# Tuning an antibody interface, mutation by mutation

The target is a pyridoxamine 5'-phosphate oxidase-like domain-containing protein from Lactobacillaceae.

Target sequence: MEQNGLEKVFDGANKLAYATSIDGIPNLRIVNFVWEKETPNIIYFASVRDSKGVQEFLSSEKIAFSTVPEEGNAHVASNNAVGIASKRTLAEMKDKFLADVPDFDKVLALIGDQLDVYEIHIQSTEADLGLGNGTKQVKF

Starting antibody Fv, with heavy (HC) and light (LC) chains each numbered sequentially: VH: QVQLVQSGAEVKKPGASVKVSCKASGYIFTKYLINWVRQAPGQGLEWMGEIRPVSGTTYYDEKFQGRVTMTRDTSISTAYMELSRLRSDDTAVYYCARFDLTKLGGLDYWGQGTTVTVSS VL: DIQMTQSPSFLSASVGDRVTITCRASQSVYNRLAWYQQKPEKAPKRLIYKASNLDSGVPSRFSGSGSGTEFTLTISSLQPEDFATYYCQQYVSNPLTFGQGTKLEIK

This is the structural model for those sequences.
């Protein structure tokens, strides 16, 4: 896996869409995420514990996702990922979320005590490096 | 009806290796972690390490680093712990346990234990 | 590593007594603490998670309290089936660590 190309694509987005399937019924949610290059196969997001979206995320055997770039078309996508709850707390990850997610300080002020951290574990992914830069397959 | 079923008792000589299996049923194996804990006769519980079935990523207690290997086969929902270069003080009951990742609740279900006896 | 210290290590009590077991952490574990009961020749069984949440099927005479570095397991009226060894465990960070155990015996 070429982490430099993956890092550039992740740095170009702070949102992703993830899809679940429960009994063949798809659901789609958009969340802000954080990513750490030291663990390139793991994407983190914060969400309200016990929400319907979290119940879907934890119940779906596999999830699909795509990052949503702020500009252009560069993205990381996968239909081969697993969603789990994180052992890391929001308190432990607060500085990373504040740094990477616009207006996260406002989210913390309003609902911070309701938030837990969730993980997307990427088994394989396709990185699109933007128009004219090709597509790269990554397996973890 | 979450269940963890371990392989049977083992008797080993010093210097040998042992591999204990732990078959999980009743839940989505990749959504939780598997921990290994041992207990020497008359002693307390000693955490050995964890494996994340989703990735195969492991963390071992420093005490076992270099002698323990934890693996899994997600196609049969089974975790394995192998301990090499066995010594007499490795005589213990070895447990697998599921870490309740979704509730962040610690070790919610335990296997029945596997007795490993290391003697000359 | 986070060290977990239980007290007492050994406790003798009568049926009907109120029993208190204390667990202290060398640094904050927030509420990421569990209590387990182990009877002879059996695997441990989780009683309490997140310091105070009673596991399904555990009798209401068991309760847990505390946060940060100091935690308590209480049995409000001891029953014959409660004679066992009790362990606390932190699960905030690896390596996960257990207290030394408290053996509860009938007087």
């Amino acid at each position: 896996m070429e982490q430099n190309g993956l890092e550039k694509v992740f740095d170009g987005a702070n949102k992703l869409a993830y899809a679940t399937s429960i009994d063949g019924i798809p659901n789609l949610r958009i969340v802000n995420f954080v990513w750490e290059k030291e663990t390139p196969n793991i994407i983190y997001f914060a969400s309200v514990r016990d929400s319907k979206g979290v119940q879907e995320f934890l119940s779906s055997e596999k999830i699909a996702f795509s990052t949503v770039p702020e500009e252009g078309n560069a993205h990381v996508a996968s239909n081969n990922a697993v969603g789990i709850a994180s052992k890391r707390t929001l308190a432990e990850m607060k500085d990373k979320f504040l740094a990477d997610v616009p207006d996260f300080d406002k989210v913390l002020a309003l609902i911070g005590d309701q938030l837990d951290v969730y993980e997307i574990h990427i088994q394989s992914t396709e990185a699109d490096l933007g128009l004219g830069n090709g597509t790269k397959q990554v397996k973890f | 009806q979450v269940q963890l079923v371990q392989s049977g008792a083992e008797v080993k000589k010093p210097g040998a290796s042992v591999k204990v299996s732990c078959k999980a049923s009743g839940y989505i194996f990749t959504k939780y972690l598997i921990n290994w804990v041992r207990q020497a006769p008359g002693q307390g519980l000693e955490w050995m390490g964890e494996i994340r079935p989703v990735s195969g990523t492991t963390y071992y207690d420093e005490k076992f680093q270099g002698r323990v290997t934890m693996t899994r086969d997600t196609s049969i929902s089974t975790a394995y712990m192998e301990l090499s270069r066995l010594r007499s003080d490795d005589t213990a009951v070895y447990y697998c346990a599921r870490f309740d990742l979704t509730k962040l609740g610690g070790l919610d279900y335990w296997g029945q234990g596997t007795t490993v006896t290391v003697s000359s | 590593d986070i060290q977990m210290t239980q007290s007492p290590s050994f406790l003798s009590a009568s049926v009907g007594d109120r029993v208190t077991i204390t667990c202290r952490a060398s640094q904050s574990v927030y509420n990421r603490l569990a209590w387990y009961q182990q009877k002879p020749e059996k695997a441990p069984k989780r009683l309490i998670y997140k310091a105070s949440n009673l596991d399904s099927g555990v009798p209401s005479r068991f309760s847990g309290s505390g946060s940060g570095t100091e935690f308590t397991l209480t049995i409000s009226s001891l029953q014959p089936e409660d004679f066992a060894t009790y362990y606390c465990q932190q699960y905030v960070s690896n390596p996960l660590t257990f207290g030394q155990g408290t053996k509860l015996e009938i007087k």

Every structure and binding effect here is computed rather than measured.

## Round 1

Should we expect HC T30I/F99D with LC Y91D to change binding? Yes, the prediction is much worse. HC F99 originally rests against target K87, HC T30 grazes target V82 and I84, and LC Y91 has no steady partner. The variant cannot be placed reliably. Burying charged aspartates where aromatic rings sat may be costly.

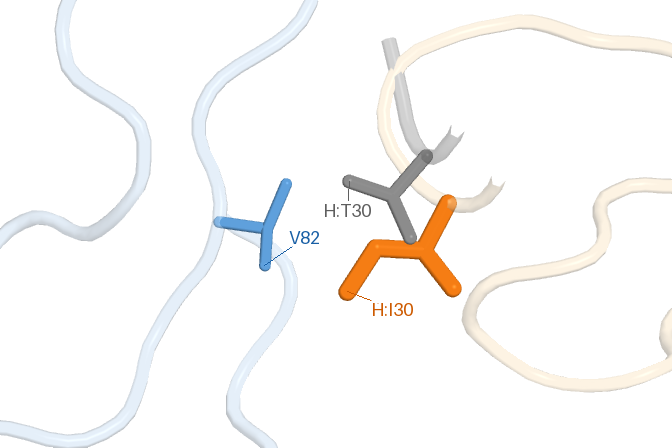
HC T30I near target V82, with the old side chain gray, the new one orange and the target blue. Dashes in these pictures mark polar contacts in a single prediction; some don't hold up in repeat predictions, and the text doesn't count them.

## Round 2

In what direction, if any, would HC K31S/R52A/V54M move binding? Sharply downward, with no dependable complex predicted. HC K31 hydrogen-bonds to the target backbone at F57, L58, S60 and G83, HC R52 pairs with target E119, and HC V54 sits against target V82 and H121. Disturbing any of these could contribute.

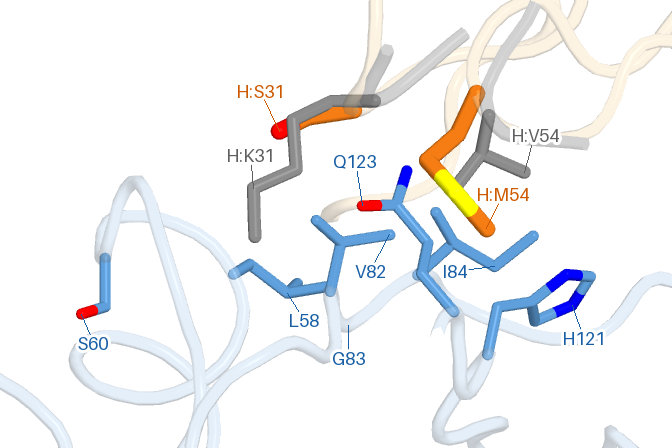
HC K31S/V54M near target L58, S60, V82, G83 and H121.

## Round 3

Does HC K31Q make the antibody bind better? No, predicted binding is worse, and the placement becomes uncertain. Lysine's charged tip suits a cluster of backbone carbonyls, and shorter, neutral glutamine probably cannot reproduce that network.

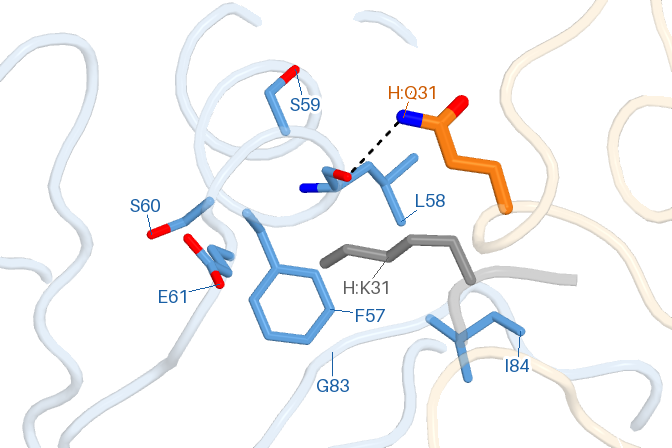
HC K31Q beside target F57, L58, S60 and G83.

## Round 4

Should HC R52F/L101R/L104T bind worse than the current lead? Yes, far worse, and no convincing arrangement is predicted. The mutations remove HC R52's salt bridge, shorten the peripheral HC L104, and add charge where HC L101 meets target I84, A85 and K87. Arginine may repel that lysine, though its effect is not isolated.

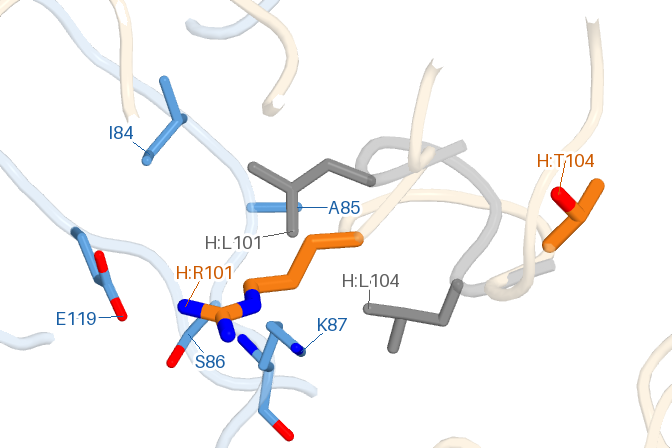
HC L101R/L104T overlaid on the earlier pose, near target I84, A85 and K87.

## Round 5

Would HC L33Y leave binding intact, or change it? Change it for the better, the prediction says, and it becomes the current lead. Both residues lie against target K87, but a flat ring may support the lysine's long carbon stem better. HC L104 also settles against that lysine, while the HC R52 bridge to target E119 and the HC L101 contact with target I84 disappear.

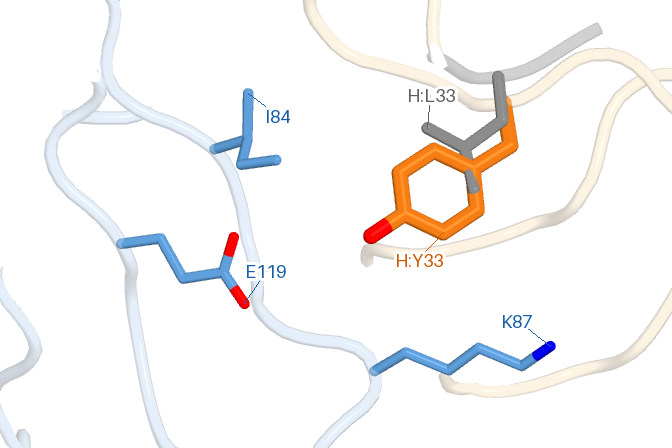
HC L33Y with target I84, K87 and E119.

## Round 6

Which way, if any, would LC R32Q move binding? Steeply downward in the prediction, leaving no trustworthy placement. LC R32 only brushes target K87, T89 and E92, so its contacts do not explain the size of the loss.

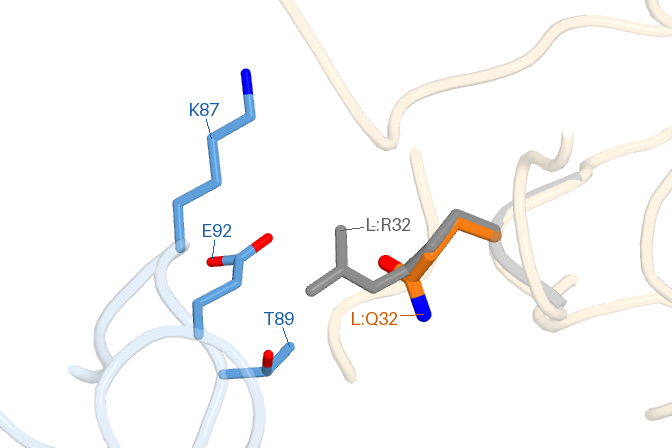
LC R32Q overlaid on the earlier pose, near target K87, T89 and E92.

## Round 7

Does HC I28H/T102V/L104K improve binding? No, it is predicted to be much worse, with the geometry unresolved. HC I28 normally leans on target E61, HC T102 skims target L58 and A85, and HC L104 meets target K87. Setting lysine beside lysine is one plausible problem.

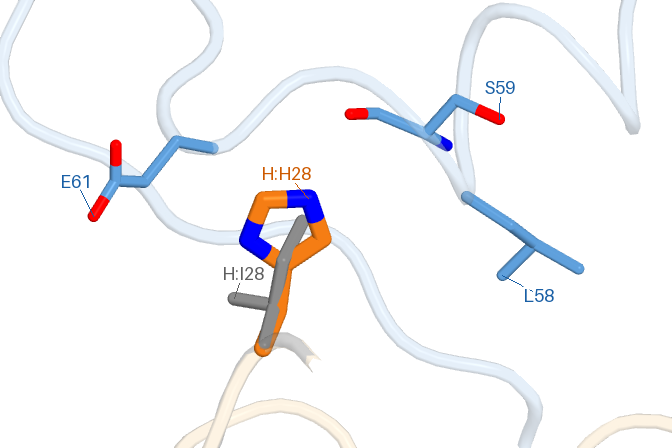
HC I28H overlaid on the earlier pose, near target L58, S59 and E61.

## Round 8

Should LC N94G bind worse than the current lead? Yes, modelled binding falls. Glycine gives up the asparagine's hydrogen bond to target K87, and positive HC R52 ends up near that same lysine. Both changes probably make its surroundings less welcoming.

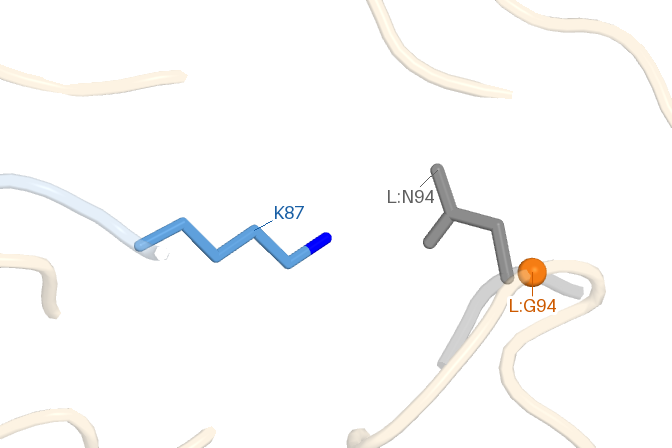
LC N94G beside target K87.

## Round 9

Should we expect HC Y33D with LC R32K/L96K to alter binding? Yes, greatly for the worse, with no reliable complex predicted. Target K87 loses the HC Y33 ring, and nearby LC L96 turns positive. Either could hurt, as could the swap at LC 32, although it preserves charge.

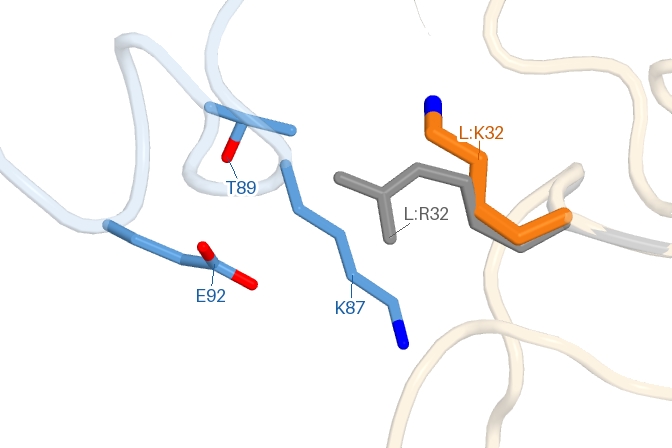
LC R32K overlaid on the earlier pose, near target K87, T89 and E92.

## Round 10

In what direction, if any, would HC I28D/Y33V/L104R shift binding? Far downward, and the computed placement is doubtful. Judging from the current lead, aspartate would face negative target E61, arginine would face positive target K87, and valine would offer that lysine less surface.

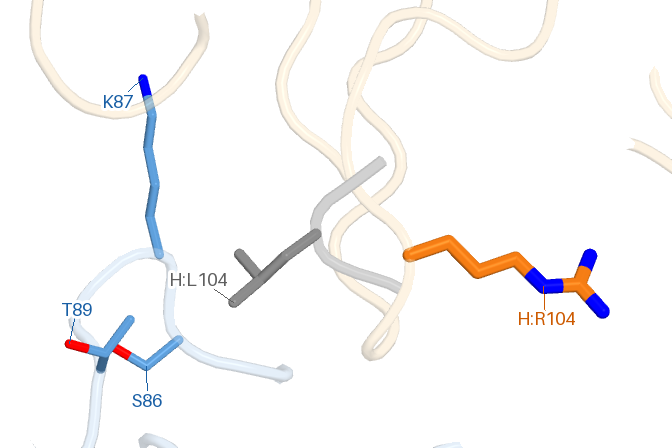
HC L104R overlaid on the earlier pose, near target S86, K87 and T89.

## Round 11

Does LC L96N strengthen binding? No, the prediction stays about the same, so leucine remains. Asparagine turns a glancing contact with target K87 into a hydrogen bond, but LC N94 loses its own, suggesting an even trade.

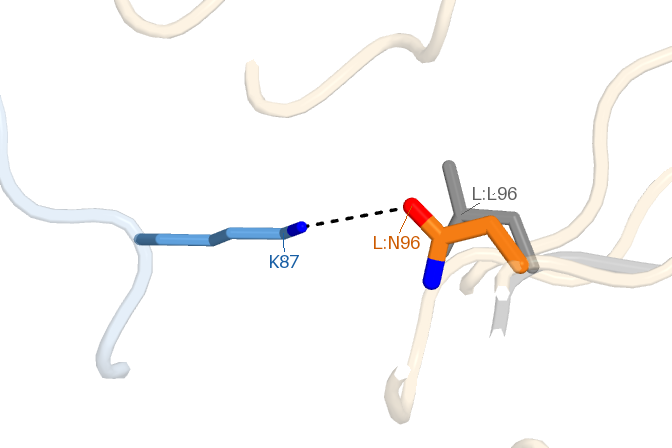
LC L96N beside target K87.

## Round 12

Should HC Y33F bind worse than the current lead? No, predicted binding is similar, and tyrosine stays. Phenylalanine still lies along target K87 and also reaches target I84. The ring appears to matter more than the hydroxyl.

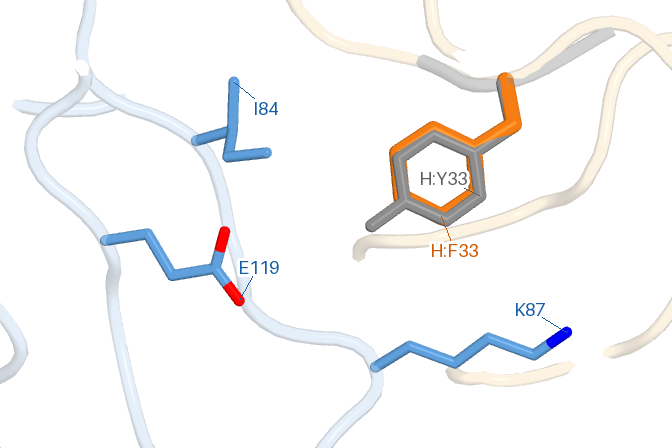
HC Y33F with target I84, K87 and E119.

## Round 13

Would HC R52L with LC V92K/L96Y leave binding intact, or change it? Predicted binding improves, and all three mutations join HC L33Y in the current lead.

HC R52 and LC V92 have no steady partners beforehand. Now HC L52 nestles against hydrophobic target I84, and LC K92 forms a salt bridge with target E92. LC Y96 hydrogen-bonds to target K87 in place of LC N94, while HC L101 regains target I84. Each substitution looks chemically suitable, but their contributions cannot be separated.

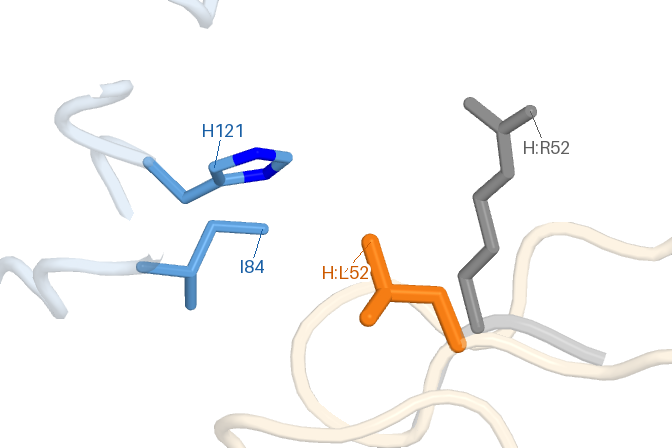
HC R52L near target I84 and H121.

## Round 14

Which way, if any, would HC T102P move binding? It essentially stays put in the prediction, so threonine is kept. Proline fits more closely against target L58, which threonine only skims, but the added contact brings no evident benefit.

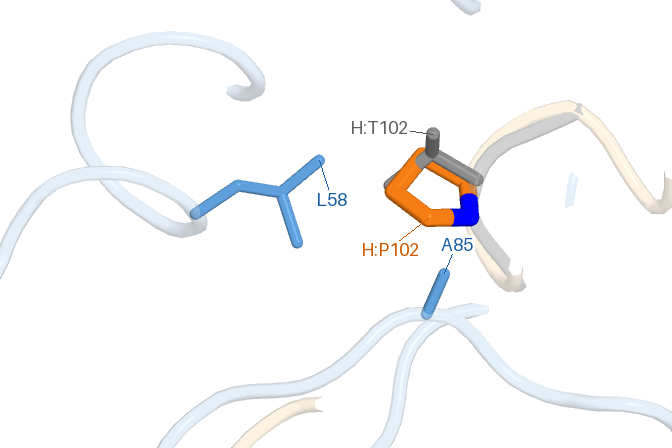
HC T102P near target L58 and A85.

## Round 15

Does HC L101V make binding better? No, it is modelled as about equal, and the current lead stands. Smaller valine loses target I84 but keeps target A85 and K87, which apparently suffices.

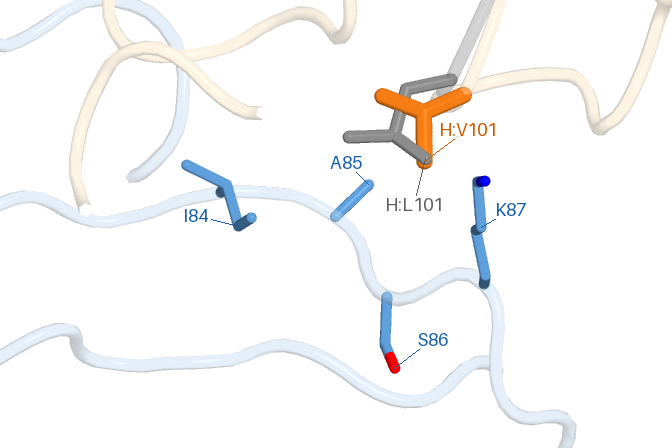
HC L101V alongside target I84, A85, S86 and K87.

## Round 16

Should HC L52N/L104T with LC Y96Q bind worse than the current lead? Yes, the predicted loss is large. Polar HC N52 gives up target I84, LC Q96 fails to hydrogen-bond to target K87, and HC T104 has no steady partner. HC K31 also loses part of its network, and LC K50 approaches like-charged target R49, suggesting a broader disturbance.

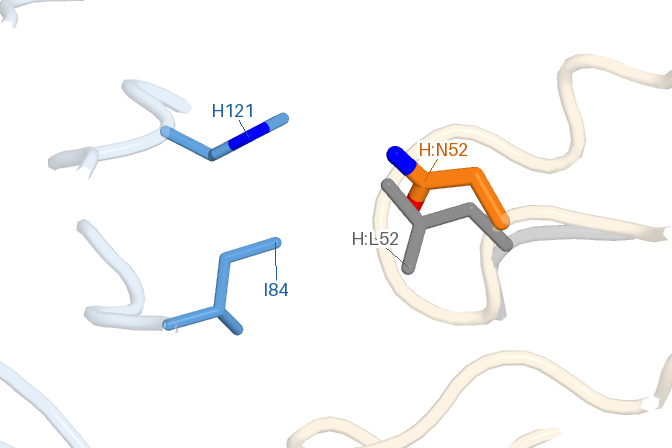
HC L52N near target I84 and H121.

## Round 17

Should we expect HC T30I/T102P with LC R32Q to change binding? No, predicted binding is roughly intact, and the mutations are not adopted. HC I30 and HC P102 make closer contact with target V82 and L58 respectively, while LC 32 still grazes target T89.

LC R32Q alone is very damaging in round 6. The improved interface or the accompanying mutations may cushion it here.

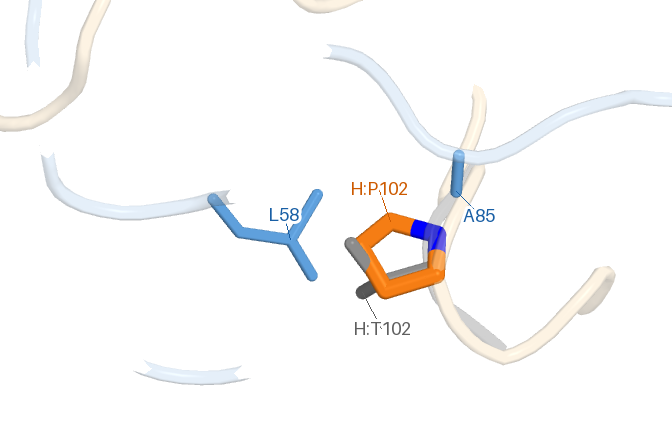
HC T102P beside target L58 and A85.

## What this target wants

The best design carries HC L33Y/R52L and LC V92K/L96Y. It has a confidently modelled interface and is predicted to bind far better than the start.

Final sequence: VH: QVQLVQSGAEVKKPGASVKVSCKASGYIFTKYYINWVRQAPGQGLEWMGEILPVSGTTYYDEKFQGRVTMTRDTSISTAYMELSRLRSDDTAVYYCARFDLTKLGGLDYWGQGTTVTVSS VL: DIQMTQSPSFLSASVGDRVTITCRASQSVYNRLAWYQQKPEKAPKRLIYKASNLDSGVPSRFSGSGSGTEFTLTISSLQPEDFATYYCQQYKSNPYTFGQGTKLEIK

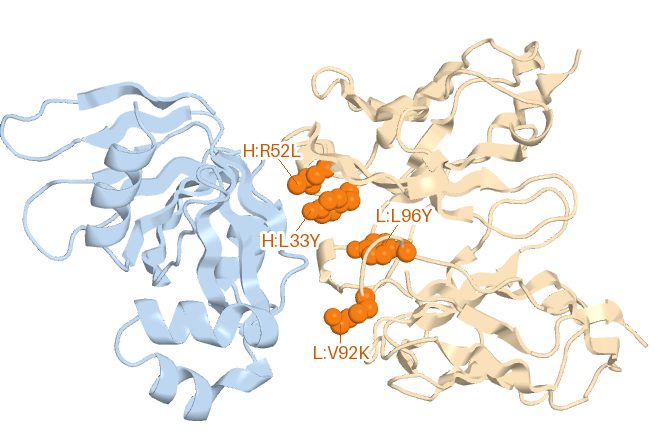
The final complex, with the target pale blue, the antibody pale orange and side chains changed from the start as orange spheres.

The predictions favor surrounding target K87 with complementary chemistry: an aromatic ring at HC 33, a hydrophobic side chain at HC 101, a salt bridge from HC E50 (never varied), and a hydrogen bond from LC 94 or LC 96. They also favor lysine at HC 31 to engage the target backbone.

Around those anchors, the preferred design covers target V82 and I84 with hydrophobic HC V54 and HC L52, and meets target E92 with a positive charge at LC 92, though that evidence comes from combined mutations.

The predictions argue against replacing HC K31 or taking away target K87's hydrogen-bond partner and, less directly, against placing like charges near target K87 or E61. Extra contact alone, as at HC 102, need not improve predicted binding.